# Designing a minibinder against MPT70

A phenylalanine sits beside a proline in a loop of the immunogenic bacterial protein MPT70, with helices and charged side chains nearby. This surface was the setting for a series of substitutions in a 90-residue minibinder.

Target sequence: MPDIVDTAVAAGSFKTLVAAVKAADLVDTLKGAGPFTVFAPTDAAFAQFPAAVIQDLLKPENKGKLQGILTYHVVPGKVLAADVVKLKAAKSVQGQNLKIDTTDGVKVDDANVVKTDIQCSNGVIHVIDAVMLPK

Starting binder: EEEEEEEKERFERLFRLFKKRVGPPDSSDFVYFMMRYYLLFRNSEKIEEAEEYLKELRKFATGKNREVYEEFYREMMKMLEEKRRRRRRQ

Modelled complex:
Amino acid sequence: MPDIVDTAVAAGSFKTLVAAVKAADLVDTLKGAGPFTVFAPTDAAFAQFPAAVIQDLLKPENKGKLQGILTYHVVPGKVLAADVVKLKAAKSVQGQNLKIDTTDGVKVDDANVVKTDIQCSNGVIHVIDAVMLPK
Amino acid sequence: EEEEEEEKERFERLFRLFKKRVGPPDSSDFVYFMMRYYLLFRNSEKIEEAEEYLKELRKFATGKNREVYEEFYREMMKMLEEKRRRRRRQ
């Protein structure tokens, strides 16, 4: 069973996320034992921002900010969709809480969860339709 | 509606810090602010307010930030013009 990083690569719809993880030096971290829960924005979610902004974010001078953004998408532990819907909040690896709202589908902060429970050897991926930013 | 107000408060706080600056902002702060601007205004009907903030942001687009800002500006103005067209048809 592939880990979170290899799963994201194989899916083909997370190319920007994978590039960001590489630029942030988080590949080895996300290949670690975990378990991790990753709320993974699609390439379409990243494309909502102007390309120049995303390209600039991936530069080495922005590594600290990029690491904060990416780790905000990661929750320690294996939190399946059945568990996510029971929570009002989940604490990210970055340290701040993600807000969970189940009143109209499942939202994490302002992002809709569009696919759940993609199993990985070291955790689980939930697919979201927008990039989340730390507060 | 409640989410828009929370995001506006976060945006306003960051913008106040930018207005108090002497000299250009750090690159990472500038990128983060552009991302915040987009998130606030992508679903907003406050077109004139969005344009005013975008113009104010230009004051900080110097040095390395200038090229990124100019592309950002073009994309945001395209977004705002689409919103104006929609408003005129309603």
């Amino acid at each position: 069973m592939p880990d979170i990083v290899d799963t994201a690569v194989a899916a083909g719809s997370f190319k920007t996320l994978v590039a960001a993880v590489k630029a942030a030096d988080l590949v080895d971290t996300l290949k670690g034992a975990g378990p991790f829960t990753v709320f993974a924005p699609t390439d379409a979610a990243f494309a909502q921002f102007p390309a120049a902004v995303i390209q600039d974010l991936l530069k080495p001078e922005n590594k600290g900010k990029l690491q904060g953004i990416l780790t905000y998408h990661v929750v320690p532990g294996k939190v399946l969709a059945a568990d996510v819907v029971k929570l009002k909040a989940a604490k990210s690896v970055q340290g701040q809480n993600l807000k969970i709202d189940t009143t109209d589908g499942v939202k994490v902060d302002d992002a809709n969860v569009v696919k759940t429970d993609i199993q990985c050897s070291n955790g689980v991926i939930h697919v979201i339709d927008a990039v989340m930013l730390p507060k | 509606e409640e989410e828009e107000e929370e995001e506006k408060e976060r945006f306003e706080r960051l913008f106040r810090l930018f207005k108090k600056r002497v000299g250009p902002p750090d690159s990472s702060d500038f990128v983060y602010f552009m991302m915040r601007y987009y998130l606030l205004f992508r679903n907003s009907e406050k077109i004139e307010e969005a344009e005013e903030y975008l113009k104010e942001l230009r004051k900080f687009a110097t040095g390395k930030n200038r090229e990124v800002y100019e592309e950002f500006y073009r994309e945001m103005m395209k977004m705002l013009e689409e919103k104006r067209r929609r408003r005129r048809r309603q």

Every structure and outcome here came from a computational prediction, and none was measured experimentally. Each round was built on the best design so far and compared with it. All substitutions were in the binder, and target residues are labelled as such.

## Round 1

The substitution was M to F at position 76, in helix 4. The starting design had no reliable pose, so M76 had no assignable contacts. Predicted binding was essentially unchanged. The variant also lacked a dependable pose, and the starting design stayed.

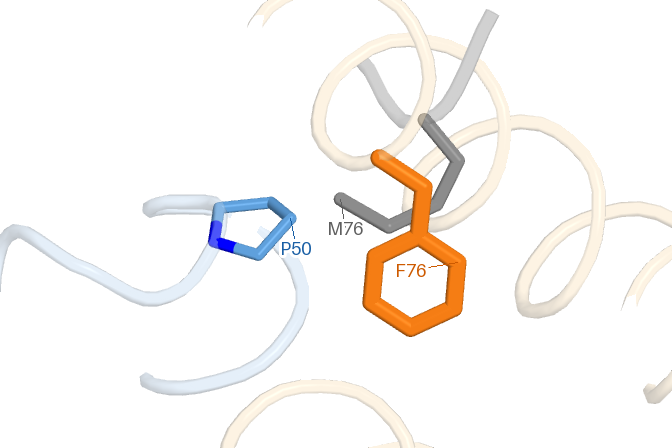
M to F at position 76 near target P50, with the old side chain gray, the new one orange and target residues blue. These views use one predicted model apiece and draw its polar contacts as dashes; only those that persist from model to model count as bonds in the text.

## Round 2

This round combined R to Y at position 36 (helix 2) with E to S at position 71 (helix 4), neither with known contacts. The pair was predicted to impair binding and was dropped. Placement remained uncertain, leaving no structural explanation.

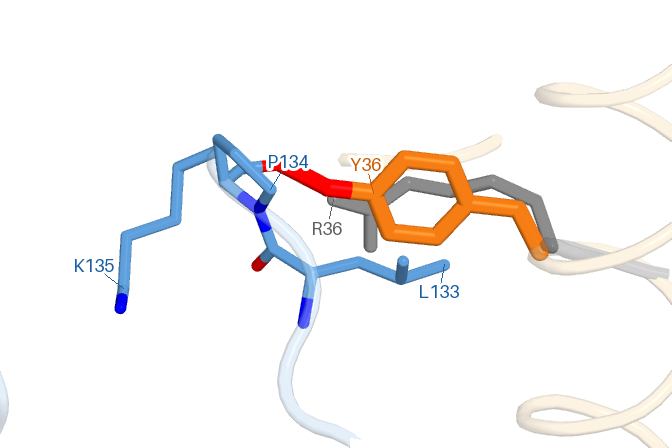
R to Y at position 36, with target L133, P134 and K135.

## Round 3

Next came R to I at position 42, in helix 2, again without established contacts. The variant came out level in the prediction. It had not settled on the target either, and was not kept.

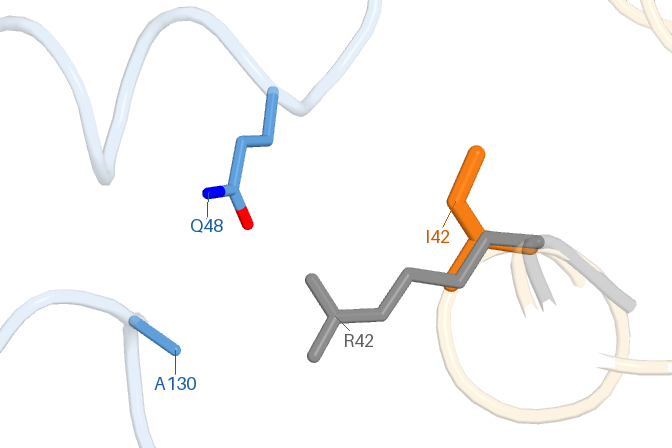
R to I at position 42, with target Q48 and A130.

## Round 4

Two loop residues without assignable contacts changed: P to E at position 24 and S to G at position 28. The result was a large predicted gain, and both were carried forward.

A defined pose emerged, with the G28 backbone hydrogen-bonding to target N62, while E24 made no lasting contact. Removing a proline and adding a glycine both free the backbone, which may have helped the loop fit, though neither was tested alone.

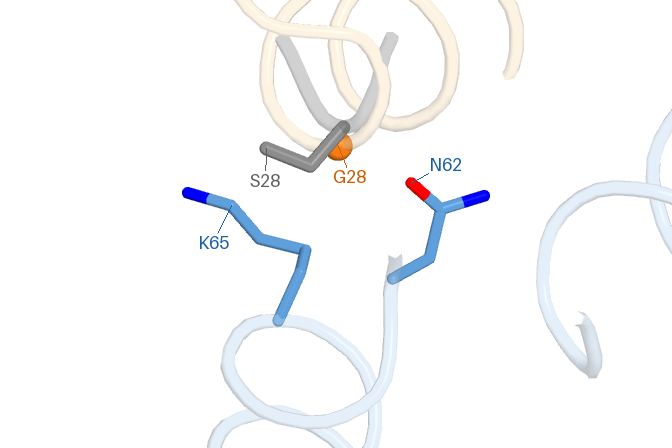
S to G at position 28, with target N62 and K65.

## Round 5

Helix 2 received Y to M at position 32, L to I at position 39 and R to H at position 42. Y32 had rested against target K65 and L133 and hydrogen-bonded to the target P134 backbone. L39 had touched target F49 and L133, and R42 had hydrogen-bonded to target Q48. The trio was predicted to boost binding greatly and was retained.

M32 lay against target K65 and I69, I39 kept leucine's partners, and H42 had no stable contact. The pose moved, bringing binder K8 and F11 onto target P50 and giving K8 a hydrogen bond to the target A47 backbone. Flexible methionine may have allowed helix 1 to seat better, but the credit belonged to the group.

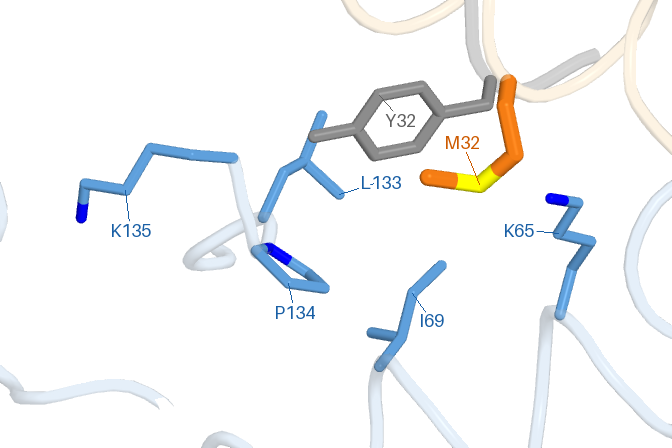
Y to M at position 32, with target K65, I69, L133 and P134.

## Round 6

The substitutions were K to L at position 8, K to I at position 19 and V to A at position 31. Besides its bond to target A47, K8 had touched target F49 and P50. K19 had formed salt bridges with target D56 and E61, and V31 had met target L57. The variant came out far behind in the prediction and was discarded.

L8 and A31 still touched the target, but the A47 hydrogen bond and both salt bridges vanished. Binder E24 also ended up near the like-charged target E61. Losing the lysines' polar interactions probably contributed.

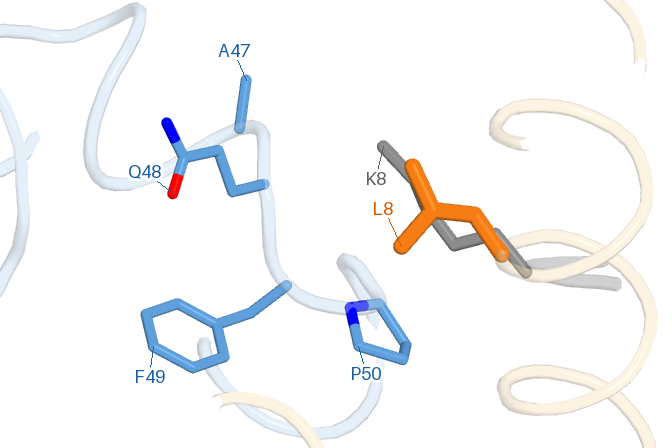
K to L at position 8, with target A47, Q48, F49 and P50.

## Round 7

Helix 2 took V to I at position 31, R to G at position 36 and Y to S at position 38. V31 had contacted target L57, R36 had bonded to the target P134 backbone, and Y38 had covered target F49 and P50. Predicted binding hardly moved, and the best design so far stood.

I31 added target D56, G36 only grazed target L133, and S38 kept target F49. Gains and losses may have cancelled.

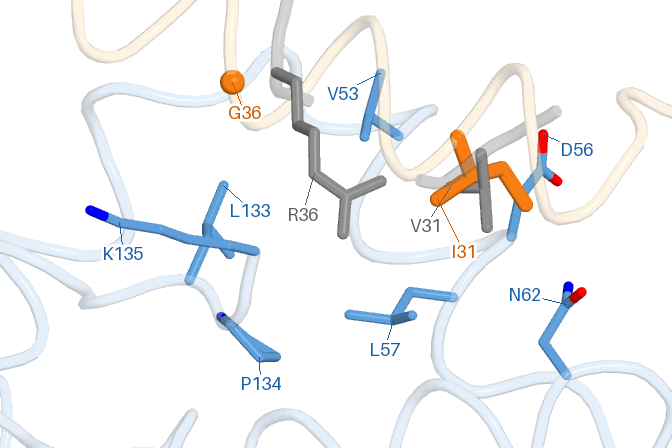
V to I at position 31 and R to G at position 36, with target D56, L57, L133 and P134.

## Round 8

This round made F to M at position 15, G to H at position 28 and V to F at position 31. F15 had lain across target A52, V53 and D56, G28 had brushed target E61, N62 and K65, and V31 had touched target L57. A large predicted loss ruled the set out.

No reliable pose remained. Rings at positions 28 and 31 may have crowded the interface, although the loss of F15 could also have mattered.

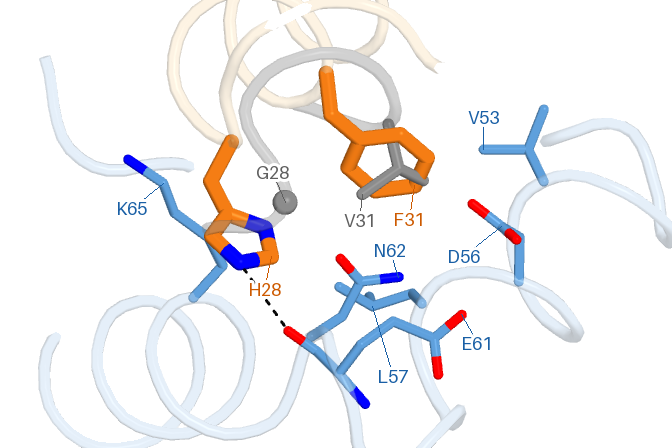
V to F at position 31 and G to H at position 28, with target L57, E61, N62 and K65.

## Round 9

The changes were F to W at position 11, E to V at position 12 and S to A at position 27. F11 and E12 had both touched target P50, and E12 had also contacted target A52 and bonded to its backbone. S27 had skimmed target E61 and K65. This variant was predicted to bind more weakly and was set aside.

W11 additionally reached target V53, V12 kept only target P50, and A27 had no persistent contact. Valine's side chain cannot hydrogen-bond, which plausibly loosened the hold around target A52.

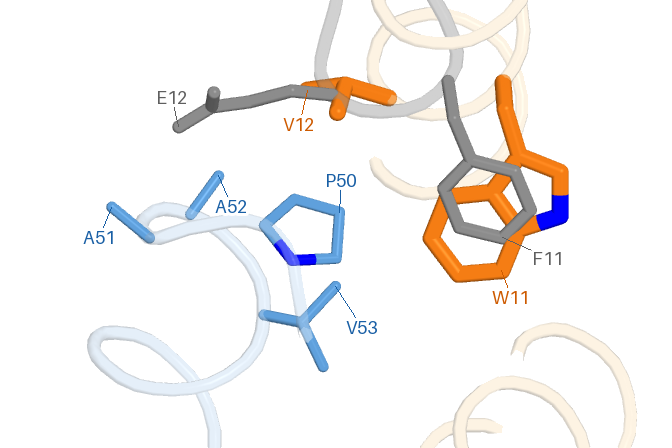
E to V at position 12 and F to W at position 11, with target P50, A52 and V53.

## Round 10

The sole substitution was E to N at position 12, where glutamate had touched target P50 and A52 and bonded to the latter's backbone. It was predicted to improve binding and was carried forward.

N12 preserved those contacts and added a hydrogen bond to the target A51 backbone. A short, neutral amide can both donate and accept hydrogen bonds, which likely suited this exposed stretch of main chain.

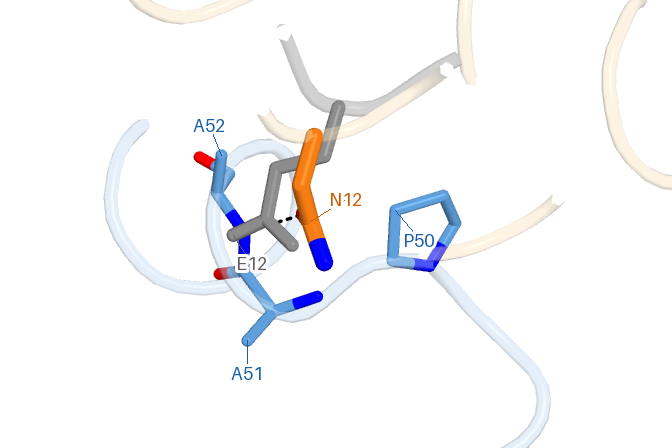
E to N at position 12, with target P50, A51 and A52.

## Round 11

I to T at position 39 altered a residue nestled against target F49 and L133. The prediction showed a large loss, so isoleucine stayed.

T39 made only glancing contact with either. The pose shifted, and binder K8 and F11 left target P50. Threonine is branched like isoleucine but smaller and polar, so it probably filled this hydrophobic patch poorly.

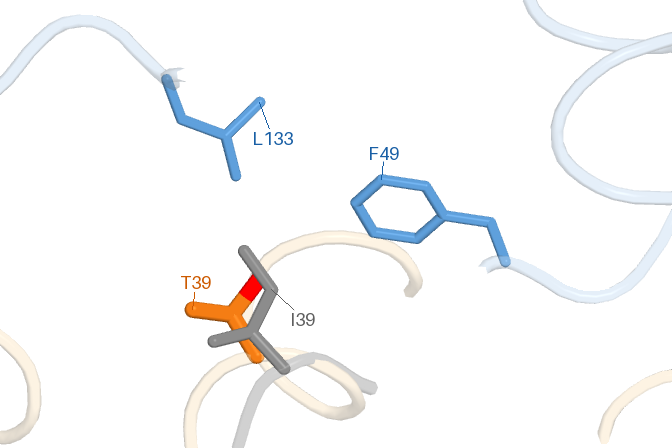
I to T at position 39, with target F49 and L133.

## Round 12

F to Y at position 15 and Y to M at position 38 accompanied I to T at position 39. F15 had contacted target A52, V53 and D56, Y38 target F49 and P50, and I39 target F49 and L133. Together they were predicted to diminish binding sharply, and none was kept.

M38 held its partners, but Y15 lost steady contact and T39 just grazed target L133. The pose shifted much as in round 11, suggesting that threonine could account for much of the loss.

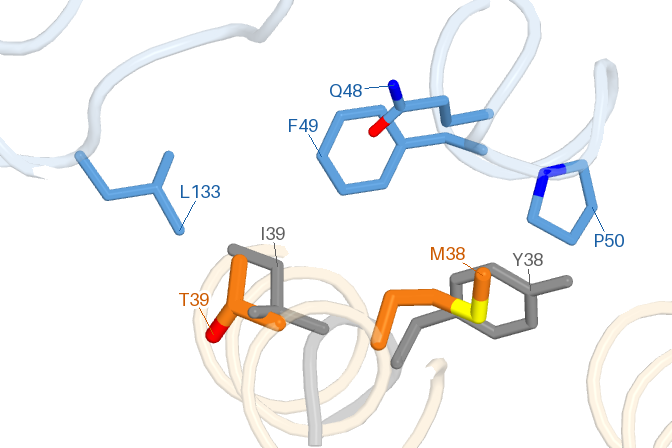
Y to M at position 38 and I to T at position 39, with target F49, P50 and L133.

## Round 13

K to R at position 8 was paired with N to Y at position 43. K8 had bonded to the target A47 backbone and touched target P50, while N43, in a loop, had no regular partner. The pair fell far behind in the prediction and was dropped.

R8 merely brushed target Q48. Y43 bonded to target D129 and touched target A130, which apparently did not compensate.

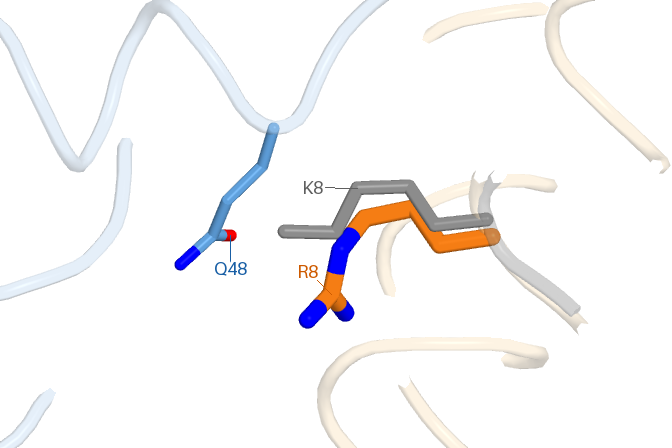
K to R at position 8 near target Q48, with the old binder laid onto the new pose.

## Round 14

K to R at position 8 and N to Y at position 43 returned with H to L at position 42. Of the old residues, only K8 had steady partners, target A47 and P50. Predicted binding was much weaker, and the set was rejected. With no trustworthy pose, contacts could not explain why.

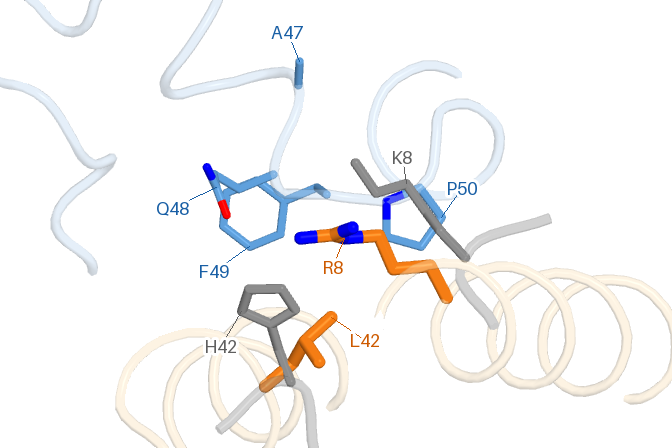
K to R at position 8 and H to L at position 42, with target A47, Q48, F49 and P50.

## Round 15

Here K to R at position 8 and N to Y at position 43 joined V to I at position 31. K8 and N43 began as before, and V31 had touched target D56, L57 and N62. The combination brought a large predicted loss and was not retained.

R8 bonded to the backbones of target A47 and Q48, I31 lost target N62, and Y43 again reached target D129. Since R8 was well engaged this time, suspicion fell on the shared tyrosine.

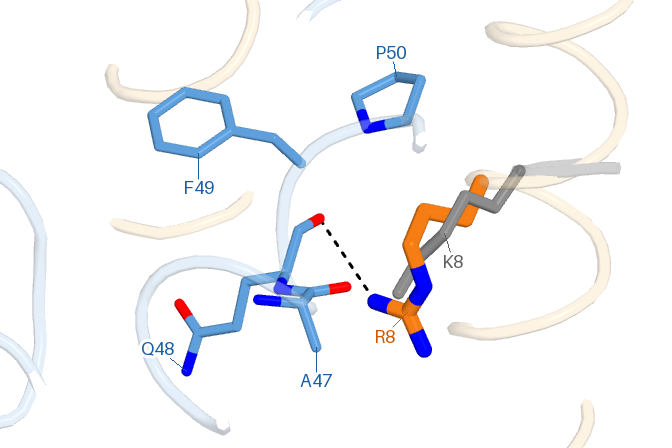
K to R at position 8, with target A47, Q48, F49 and P50.

## Round 16

H to L at position 42 was tested alone, replacing a residue with no lasting target contact. It was predicted to impair binding severely, so histidine stayed.

L42 had no stable contact either, yet the pose shifted and binder K8 and F11 came off target P50. The effect was presumably indirect, as local contacts did not explain it.

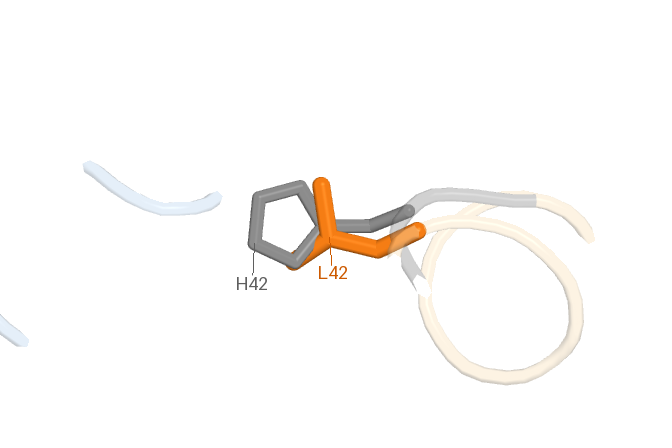
H to L at position 42, with no target residue close enough to draw.

## Round 17

Y to M at position 38 replaced the ring lying on target F49 and P50. The variant came out behind in the prediction and was dropped.

M38 touched the same pair, but binder K8, N12 and V31 each lost a contact. Methionine may have seated the neighbouring residues less well. A ring did not seem indispensable, since serine had been tolerated alongside other substitutions in round 7.

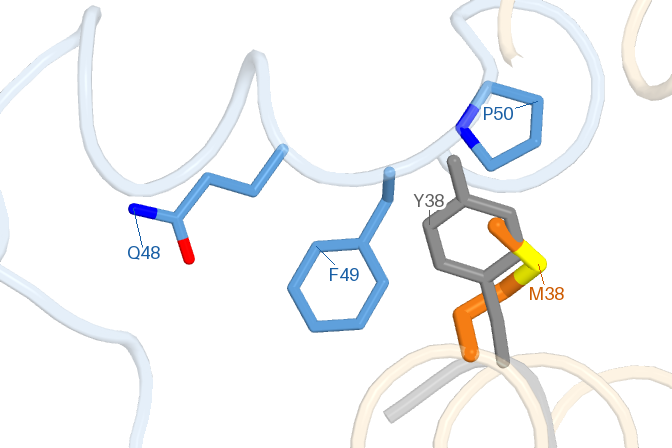
Y to M at position 38, with target Q48, F49 and P50.

## Round 18

N to Y at position 43 was made alone, where asparagine had no steady partner. The outcome was a large predicted loss, and asparagine stayed.

Y43 spread across target Q48, D110, A111, D129 and A130 and formed several hydrogen bonds, while binder K8 lost target P50 and V31 lost target N62. The bulky ring may have pulled the binder from its better seating. This substitution could by itself account for rounds 13 to 15, leaving the effect of R8 unresolved.

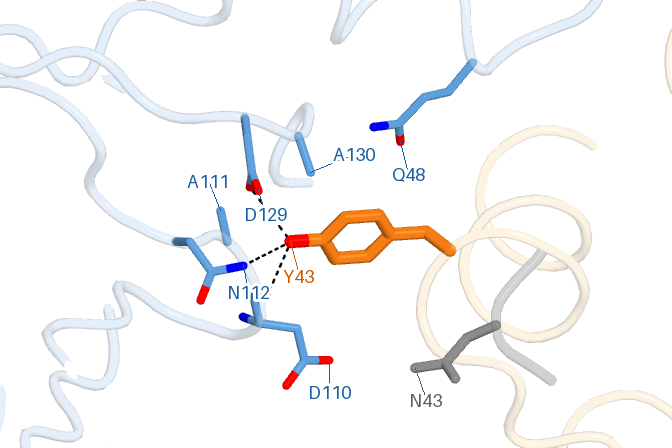
N to Y at position 43 with target Q48, D110, N112 and D129, the old binder laid onto the new pose.

## Round 19

F to Y at position 15 was combined with N to Y at position 43. F15 had covered target A52, V53 and D56, and N43 had no regular contact. The pair was predicted to bind far more weakly and was discarded.

Y15 kept its partners and added a hydrogen bond to target D56, while Y43 again engaged target D129. Given round 18, Y43 was the likelier cause.

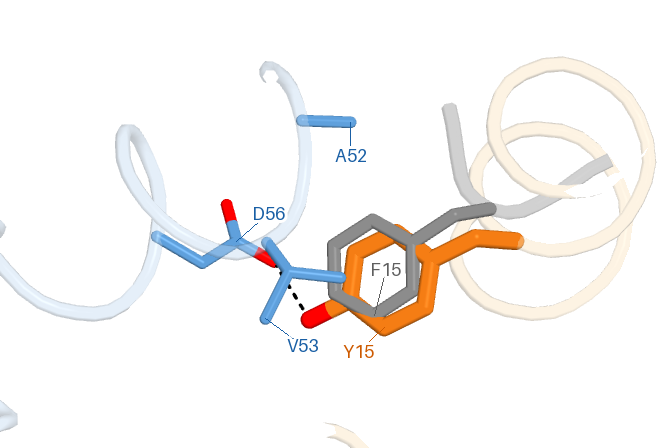
F to Y at position 15, with target A52, V53 and D56.

## What the predictions favored

The best design overall came from round 10 and carried N12, E24, G28, M32, I39 and H42. It had a confidently modelled interface and was predicted to bind far more tightly than the start.

Final binder: EEEEEEEKERFNRLFRLFKKRVGEPDSGDFVMFMMRYYILFHNSEKIEEAEEYLKELRKFATGKNREVYEEFYREMMKMLEEKRRRRRRQ

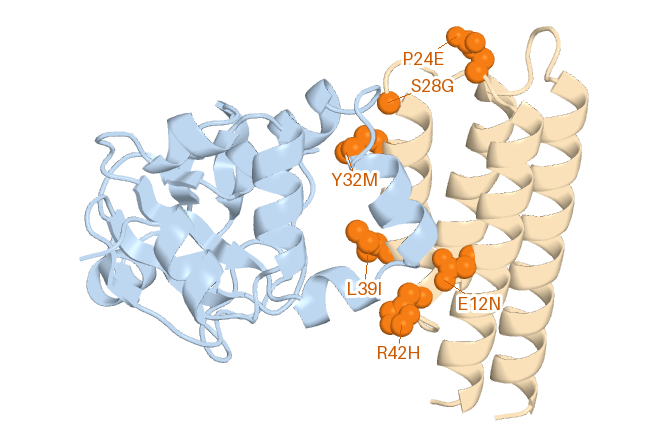
The final complex, with the target pale blue, the binder pale orange and side chains that differ from the start as orange spheres.

The predictions favored a hydrophobic centre. Binder M35, Y38 and I39 covered target F49, with M35 and I39 also reaching target L133. Aromatic F11 and F15 lay along the target stretch from P50 to D56, compact V31 met target L57, and flexible M32 met target K65 and I69.

Around that centre, they favored polar side chains matched to specific partners. Binder N12 bonded to the backbones of target A51 and A52, K8 to that of target A47, and R36 to that of target P134. Binder K19 paired with target D56, and binder D29 with target K65.

The clearest substitutions to avoid were threonine at position 39, leucine at 42, tyrosine at 43 and, less severely, methionine at 38. Hydrophobic replacements at 8, 12 and 19 and rings at 28 and 31 were also disfavored, though only in combinations. Overall, the predictions favored keeping both helices seated around target F49 and P50 over adding contacts at the edge of the site.